# Reading a minibinder interface, mutation by mutation

The target is a Rap1a immunity protein domain-containing protein from Massilia horti: MIFGLLVVVGGYAAGAGKTILFPPQLSSTDFVRQWRGAPGFPADWPPRVQGDKAYAEGYLAAVVDLTQGTKWCSPAQMEPGERDDRVIYAVEKSPTNTNAAKALLDQYVARFPCQ

The starting design is a 66-residue minibinder: MKISKKRVKRFLRFYVKLVKDSKDKPHVALEYFKKAFSYLIRYYEQNGDEKIFKKYKKKLIKALNS

Here is the predicted structure of the unmutated complex.
């Protein structure tokens, strides 16, 4: 009965009738948490924490690869590690929890405009 | 990459701040300390600038212990 009713009310389905799944996007707060890892040495971290760190590293690399040279320009007199730490620190200090890629890109653009 | 006096000062001022701001996460503070100290050593190896080396070594240790 309930499933038959959900079929009848198809456009209003809730619970079992849902056909739309929204995979979670990485939030800027979660990105920073993953980037920071945990106490202790990285080699001693639980596998999930190690995986989360690796994911954050790849995530940042993808944002940089896609947008560097077009949306913003890497400063010649700053090492990439310092450049990235300045961006991530700025994202961490932002009061807004938003899409991680957007937050990162906004900080790269703000700090390192192309000339 | 050659490290100028201006560049090492900018780098170290930033990382001293990061070490201080990471007190609630000691592993993060230590990571920033190591990055900063490694860069300072590289600057010293390139330039022999004992004054800058001693100044920022002191600031880094103080930041870590604050």
């Amino acid at each position: 009965m309930i499933f038959g009713l959900l079929v009848v009310v198809g456009g209003y389905a809730a619970g079992a009738g849902k056909t739309i799944l929204f995979p979670p996007q990485l939030s800027s707060t979660d990105f920073v948490r993953q980037w920071r890892g945990a106490p202790g040495f990285p080699a001693d971290w639980p596998p999930r924490v190690q995986g989360d760190k690796a994911y954050a590293e790849g995530y940042l690399a993808a944002v940089v690869d896609l947008t560097q040279g077009t949306k913003w320009c890497s400063p010649a007199q700053m090492e990439p590690g310092e450049r990235d730490d300045r961006v991530i620190y700025a994202v961490e200090k932002s009061p807004t929890n938003t899409n991680a890629a957007k937050a990162l890109l906004d900080q790269y653009v703000a700090r390192f405009p192309c000339q | 990459m050659k490290i100028s006096k201006k560049r090492v000062k900018r780098f170290l001022r930033f990382y001293v701040k990061l070490v201080k701001d990471s007190k609630d996460k000691p592993h993060v503070a230590l990571e920033y300390f190591k990055k900063a100290f490694s860069y300072l050593i590289r600057y010293y190896e390139q330039n022999g600038d004992e004054k800058i080396f001693k100044k920022y070594k002191k600031k880094l240790i103080k930041a870590l212990n604050s």

The site on the target combines helical residues (R36, G81, E82, D85, R86, Y89 and K93) with loop residues (G37 to P39 and Q77 to E79). The binder faces it with helices 1 and 2. Every structure and binding change here is computed by a model, not measured. Each design is built from, and compared with, the best one so far, called the reference.

## 1. Y56F

Q: Does Y56F, in binder helix 3, confer improved recognition of the target?

A: No; predicted recognition is essentially unaffected. The mutation removes a hydroxyl and keeps the ring, and neither residue makes steady contact with the target. The starting design remains the reference.

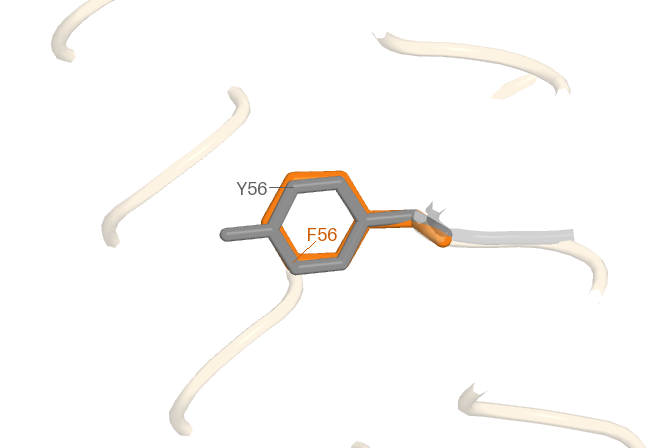
Binder mutation Y56F, with the old side chain gray and the new one orange; target residues, blue in these close-ups, are too distant to be drawn here. Here and below, any dashes link polar atoms that lie close in one sampled model; a bond that most other predictions lack is treated as absent in the text.

## 2. F11E

Q: Does F11E, in binder helix 1, compromise recognition of the target?

A: Yes, predicted recognition is compromised. The binder's F11 rests against target E82. Glutamate still reaches that residue, but sets one negative charge beside another. New contacts from binder F14 to target E82 and from binder Y32 to target D85 do not make up the difference. Losing the ring's broad surface is a likely cost, perhaps compounded by repulsion, and F11 stays.

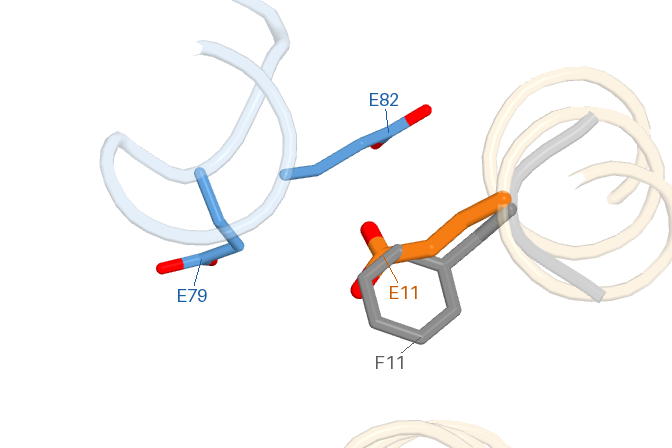
Binder mutation F11E with target E79 and E82.

## 3. F14Y

Q: Would you keep the F14Y variant, altered in binder helix 1, or drop it?

A: Drop it; predicted binding suffers greatly. The binder's F14 lies against target D85, R86 and Y89, in the middle of the site. With tyrosine, the model cannot place the binder reliably, so there are no new contacts to read. One inference is that this spot suits a plain nonpolar ring and cannot accommodate an added hydroxyl.

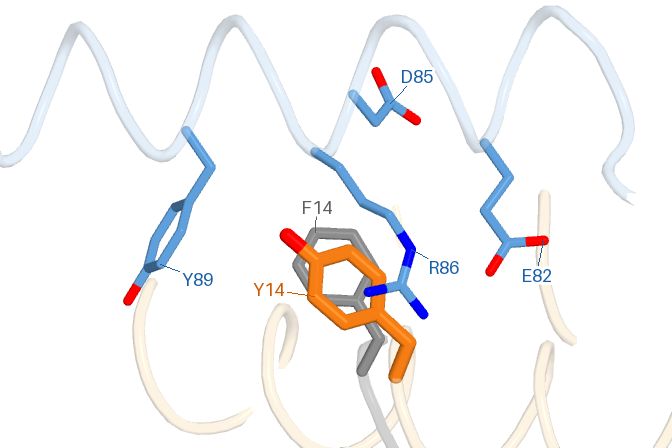
Binder mutation F14Y with target E82, D85, R86 and Y89.

## 4. F14Q and K17I

Q: Is complex formation favoured or disfavoured by F14Q with K17I, both in binder helix 1?

A: Strongly disfavoured in the prediction. Glutamine replaces the central ring with a flexible polar chain, while branched isoleucine replaces a lysine that leans on target Y89. No dependable binding arrangement emerges. Losing F14 could be enough to explain this, but the two effects cannot be separated, and neither mutation is retained.

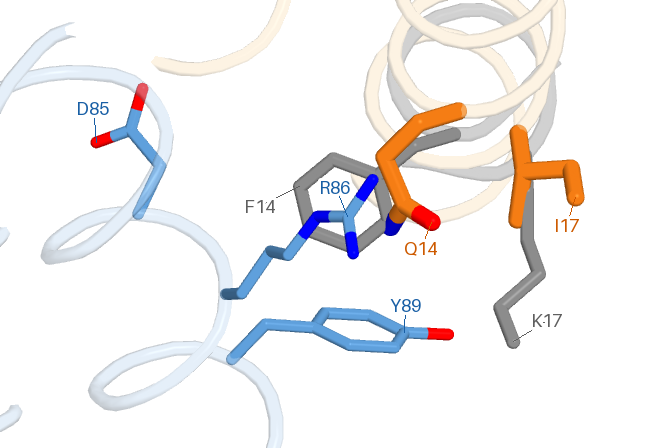
Binder mutations F14Q and K17I with target D85, R86 and Y89.

## 5. F14Y and V28I

Q: Does F14Y, paired with V28I in binder helix 2, confer improved recognition?

A: No, predicted recognition worsens sharply. The binder's V28 touches target R36, and isoleucine adds a carbon there. The binder's placement is again uncertain. Since F14Y alone does the same, we learn only that V28I does not rescue it. The reference is unchanged.

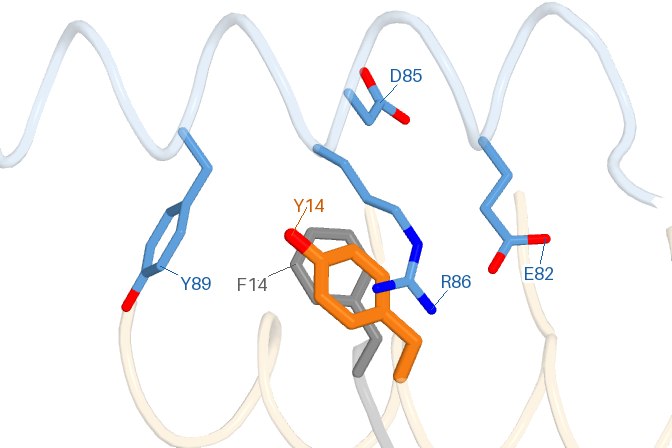
Binder mutation F14Y with target E82, D85, R86 and Y89.

## 6. L18E and Y32F

Q: Do L18E in binder helix 1 and Y32F in helix 2 compromise recognition?

A: Yes, severely, according to the model. Binder E18 still meets target Y89, as leucine did, but brings a charge to the ring. Binder F32 lacks the hydroxyl that hydrogen-bonded to target R36, and only grazes R36 and D85. The binder also shifts, losing the backbone hydrogen bond between its R10 and target R86, and the contact of its K17 with target Y89. Either mutation could be responsible, and both are discarded.

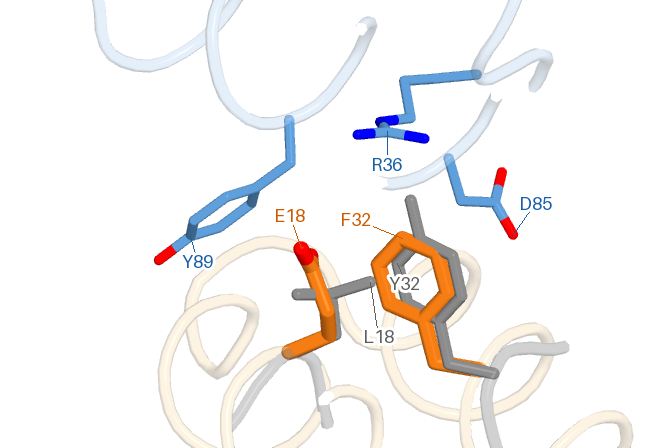
Binder mutations Y32F and L18E with target R36, D85 and Y89.

## 7. F11L

Q: Would you keep the F11L variant, altered in binder helix 1, or drop it?

A: Drop it; binding is predicted to suffer. Leucine preserves the contact with target E82, and binder Y32 gains one with target D85. However, binder R10 loses its backbone hydrogen bond to target R86, and binder F14 comes away from target Y89. Leucine is neutral, so charge cannot be the whole story at position 11. The ring's size and shape probably help seat the helix.

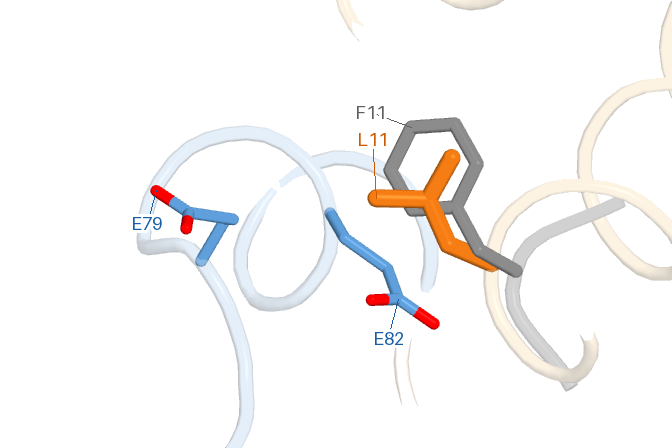
Binder mutation F11L with target E79 and E82.

## 8. D21P

Q: Is complex formation favoured or disfavoured by D21P, in binder helix 1?

A: The model strongly disfavours it. The binder's D21 touches and hydrogen-bonds to target Y89, whereas the proline variant has no trustworthy placement. Proline removes that side-chain bond, but it also lacks a backbone amide hydrogen and tends to disrupt helices, which may matter more. D21 stays.

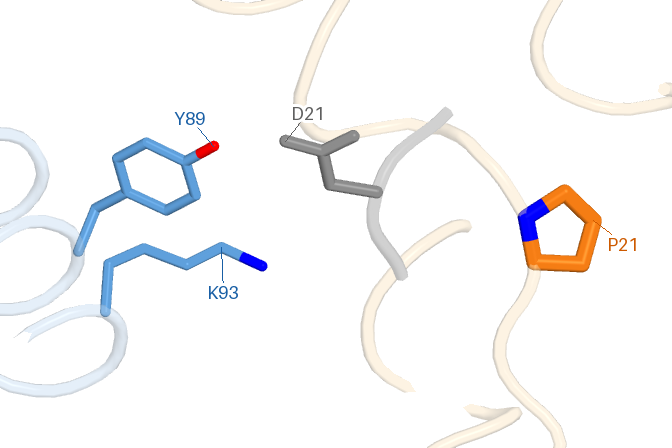
Binder mutation D21P, overlaid on the reference's pose, with target Y89 and K93.

## 9. L12M and K54E

Q: Do L12M in binder helix 1 and K54E in helix 3 confer improved recognition?

A: Yes, predicted recognition improves. Neither position has lasting contact with the target before or after, so contacts do not explain the gain. Methionine might alter internal packing, and glutamate trims the binder's considerable positive charge, but neither can be credited individually. This design becomes the reference.

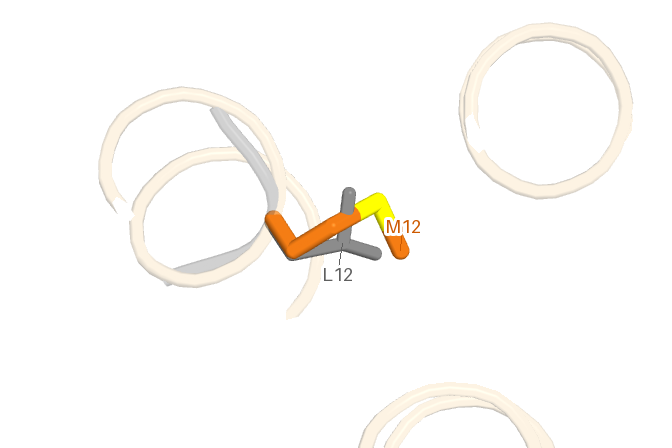
Binder mutation L12M, with no target residue near enough to draw.

## 10. F14S

Q: Does F14S, in binder helix 1, compromise recognition?

A: Yes, predicted recognition is badly compromised. Small, polar serine keeps none of the ring's contacts with target D85, R86 and Y89. The binder moves, losing the backbone hydrogen bonds that link its R10 to target R86 and its H27 to target R36. Together with the tyrosine and glutamine designs, this suggests that F14 positions the whole interface. The reference keeps it.

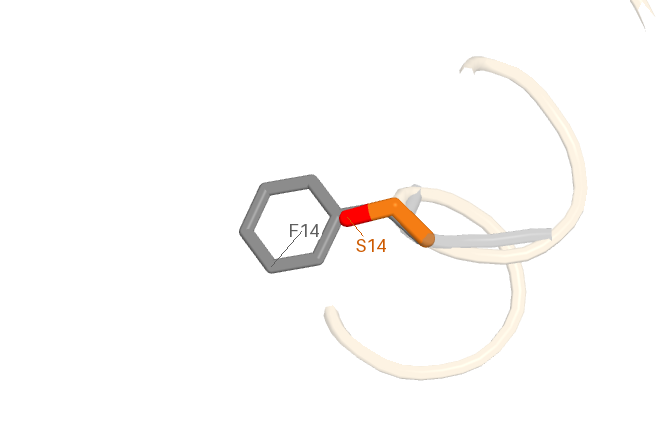
Binder mutation F14S, with the reference overlaid on the variant's pose and no target residue near enough to draw.

## 11. R10I and V28Q

Q: Would you keep or drop the variant with R10I in binder helix 1 and V28Q in helix 2?

A: Drop it; modelled binding falls steeply. The binder's R10 hydrogen-bonds to the backbone of target Q77, touches M78 and forms a salt bridge with E82. It also has the backbone hydrogen bond with target R86, despite their like charges. Isoleucine has neither arginine's reach nor its charge, and glutamine makes the small nonpolar contact with target R36 longer and polar. The model finds no convincing complex, and we cannot apportion the blame.

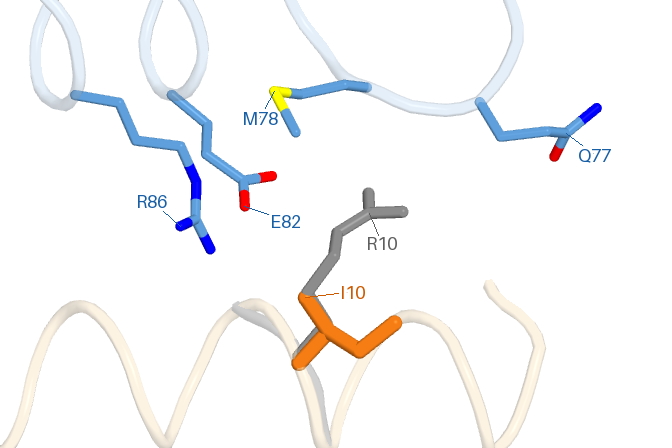
Binder mutation R10I, overlaid on the reference's pose, with target Q77, M78, E82 and R86.

## 12. I41E

Q: Is complex formation favoured or disfavoured by I41E, in binder helix 2?

A: Favoured, the model predicts. Neither isoleucine nor glutamate engages the target steadily, so the contacts offer no explanation. Glutamate may suit the helix surface better or help balance the binder's charge. I41E joins L12M and K54E in the new reference.

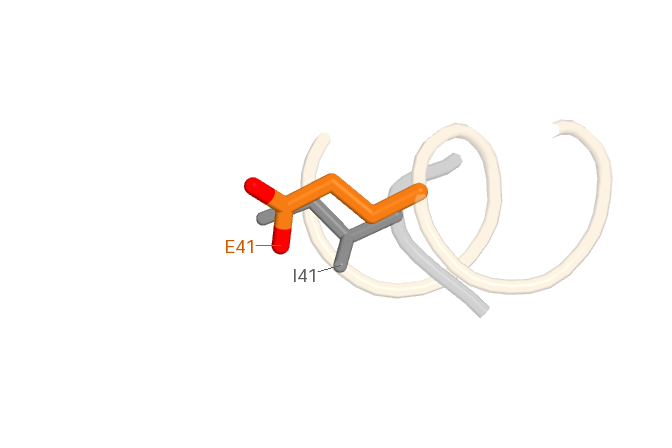
Binder mutation I41E, with no target residue near enough to draw.

## 13. M1Q, P26R and Y44K

Q: Do M1Q at the binder's N-terminus and P26R and Y44K in helix 2 confer improved recognition?

A: Yes, computed recognition improves. All three introduce polar or charged side chains, and none of these positions holds a contact with the target in either design. Binder R10 actually gives up its interactions with target Q77, M78 and E82, so those appear dispensable here. The contacts do not account for the gain, and no single mutation can claim it. All three enter the reference.

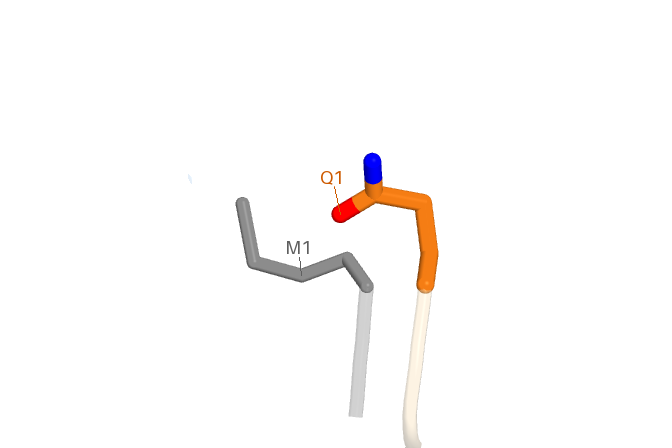
Binder mutation M1Q, with no target residue near enough to draw.

## 14. F11N and Y15H

Q: Do F11N and Y15H, both in binder helix 1, compromise recognition?

A: Yes, the predicted loss is large. Binder N11 still touches target E82 and adds a hydrogen bond to it. But where Y15 lay against target E82 and D85 and hydrogen-bonded to D85, the shorter histidine holds on to nothing. Elsewhere, binder R10 regains its bond to target Q77, and binder Y32 and Y39 pick up target D85 and E79, respectively. These additions apparently cannot replace the two original rings, though each mutation's share is unknown. The reference stands.

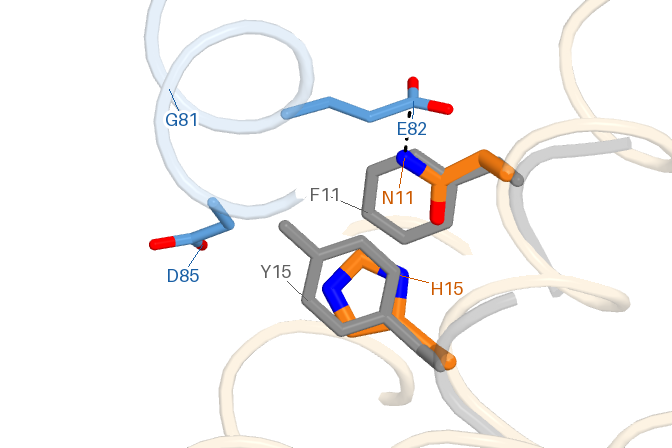
Binder mutations Y15H and F11N with target G81, E82 and D85.

## 15. D21G and Y32K

Q: Would you keep or drop the variant with D21G in binder helix 1 and Y32K in helix 2?

A: Either way; predicted binding hardly shifts. Binder G21 gives up target Y89 but makes a backbone hydrogen bond to target K93. Binder K32 trades the hydrogen bond with target R36 for packing and a salt bridge with target D85, which binder L18 now touches too. Gains and losses may cancel. Neither original side chain is indispensable in this pairing, which suggests that proline's trouble at position 21 lies in the backbone. With no gain, the reference stays.

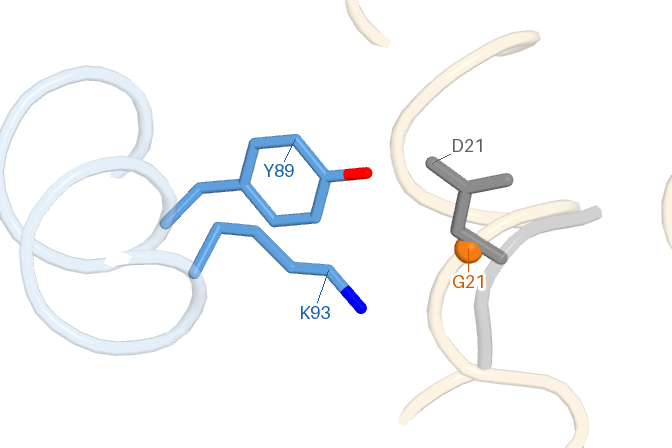
Binder mutation D21G with target Y89 and K93.

## 16. R10A, D21W and H27V

Q: Is complex formation favoured or disfavoured by R10A and D21W in binder helix 1, with H27V in helix 2?

A: Heavily disfavoured in the model. Alanine truncates the arginine beside target R86, and tryptophan puts bulk where aspartate bonded to target Y89. Valine replaces a histidine that hydrogen-bonds to the backbone of target R36 and rests on A38 and P39. No reliable arrangement is found, and any of the three could be the cause. None is carried forward.

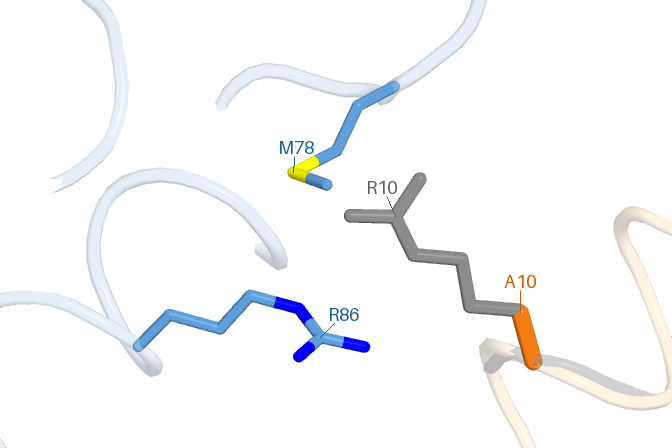
Binder mutation R10A, overlaid on the reference's pose, with target M78 and R86.

## What the target wants

The best design is design 13, which carries M1Q, L12M, P26R, I41E, Y44K and K54E: QKISKKRVKRFMRFYVKLVKDSKDKRHVALEYFKKAFSYLERYKEQNGDEKIFEKYKKKLIKALNS

Its interface is modelled with confidence, and it is predicted to bind far better than the starting design.

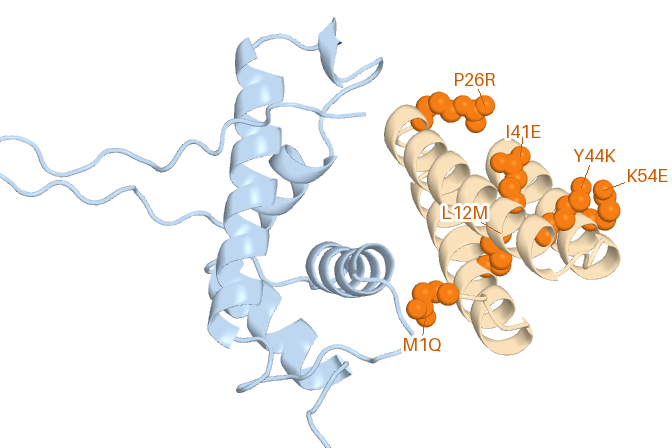
The final complex, with the target pale blue, the binder pale orange and side chains that differ from the start as orange spheres.

The predictions favour an aromatic face on binder helix 1. Position 14 wants phenylalanine against target D85, R86 and Y89, and position 11 prefers phenylalanine against target E82. Binder Y15, bonded to target D85, and K17 and L18, against target Y89, look worth keeping, although they are changed only in combinations. The same caution applies to binder R10 beside target R86, and to H27 and V28 near target R36.

Positive side chains complement the acidic part of the site: in the final model, binder R7, K35 and R42 pair with target E82, D85 and E79, respectively, though none is tested by mutation. Binder positions 21 and 32 allow some exchange, accepting glycine and lysine together.

The predictions argue against polar replacements for F14, even tyrosine, against giving up the ring at position 11, and against proline at position 21. Every predicted gain comes from positions without steady target contact, mostly through polar or charged replacements, so the favoured approach is to preserve the aromatic face and refine the binder around it.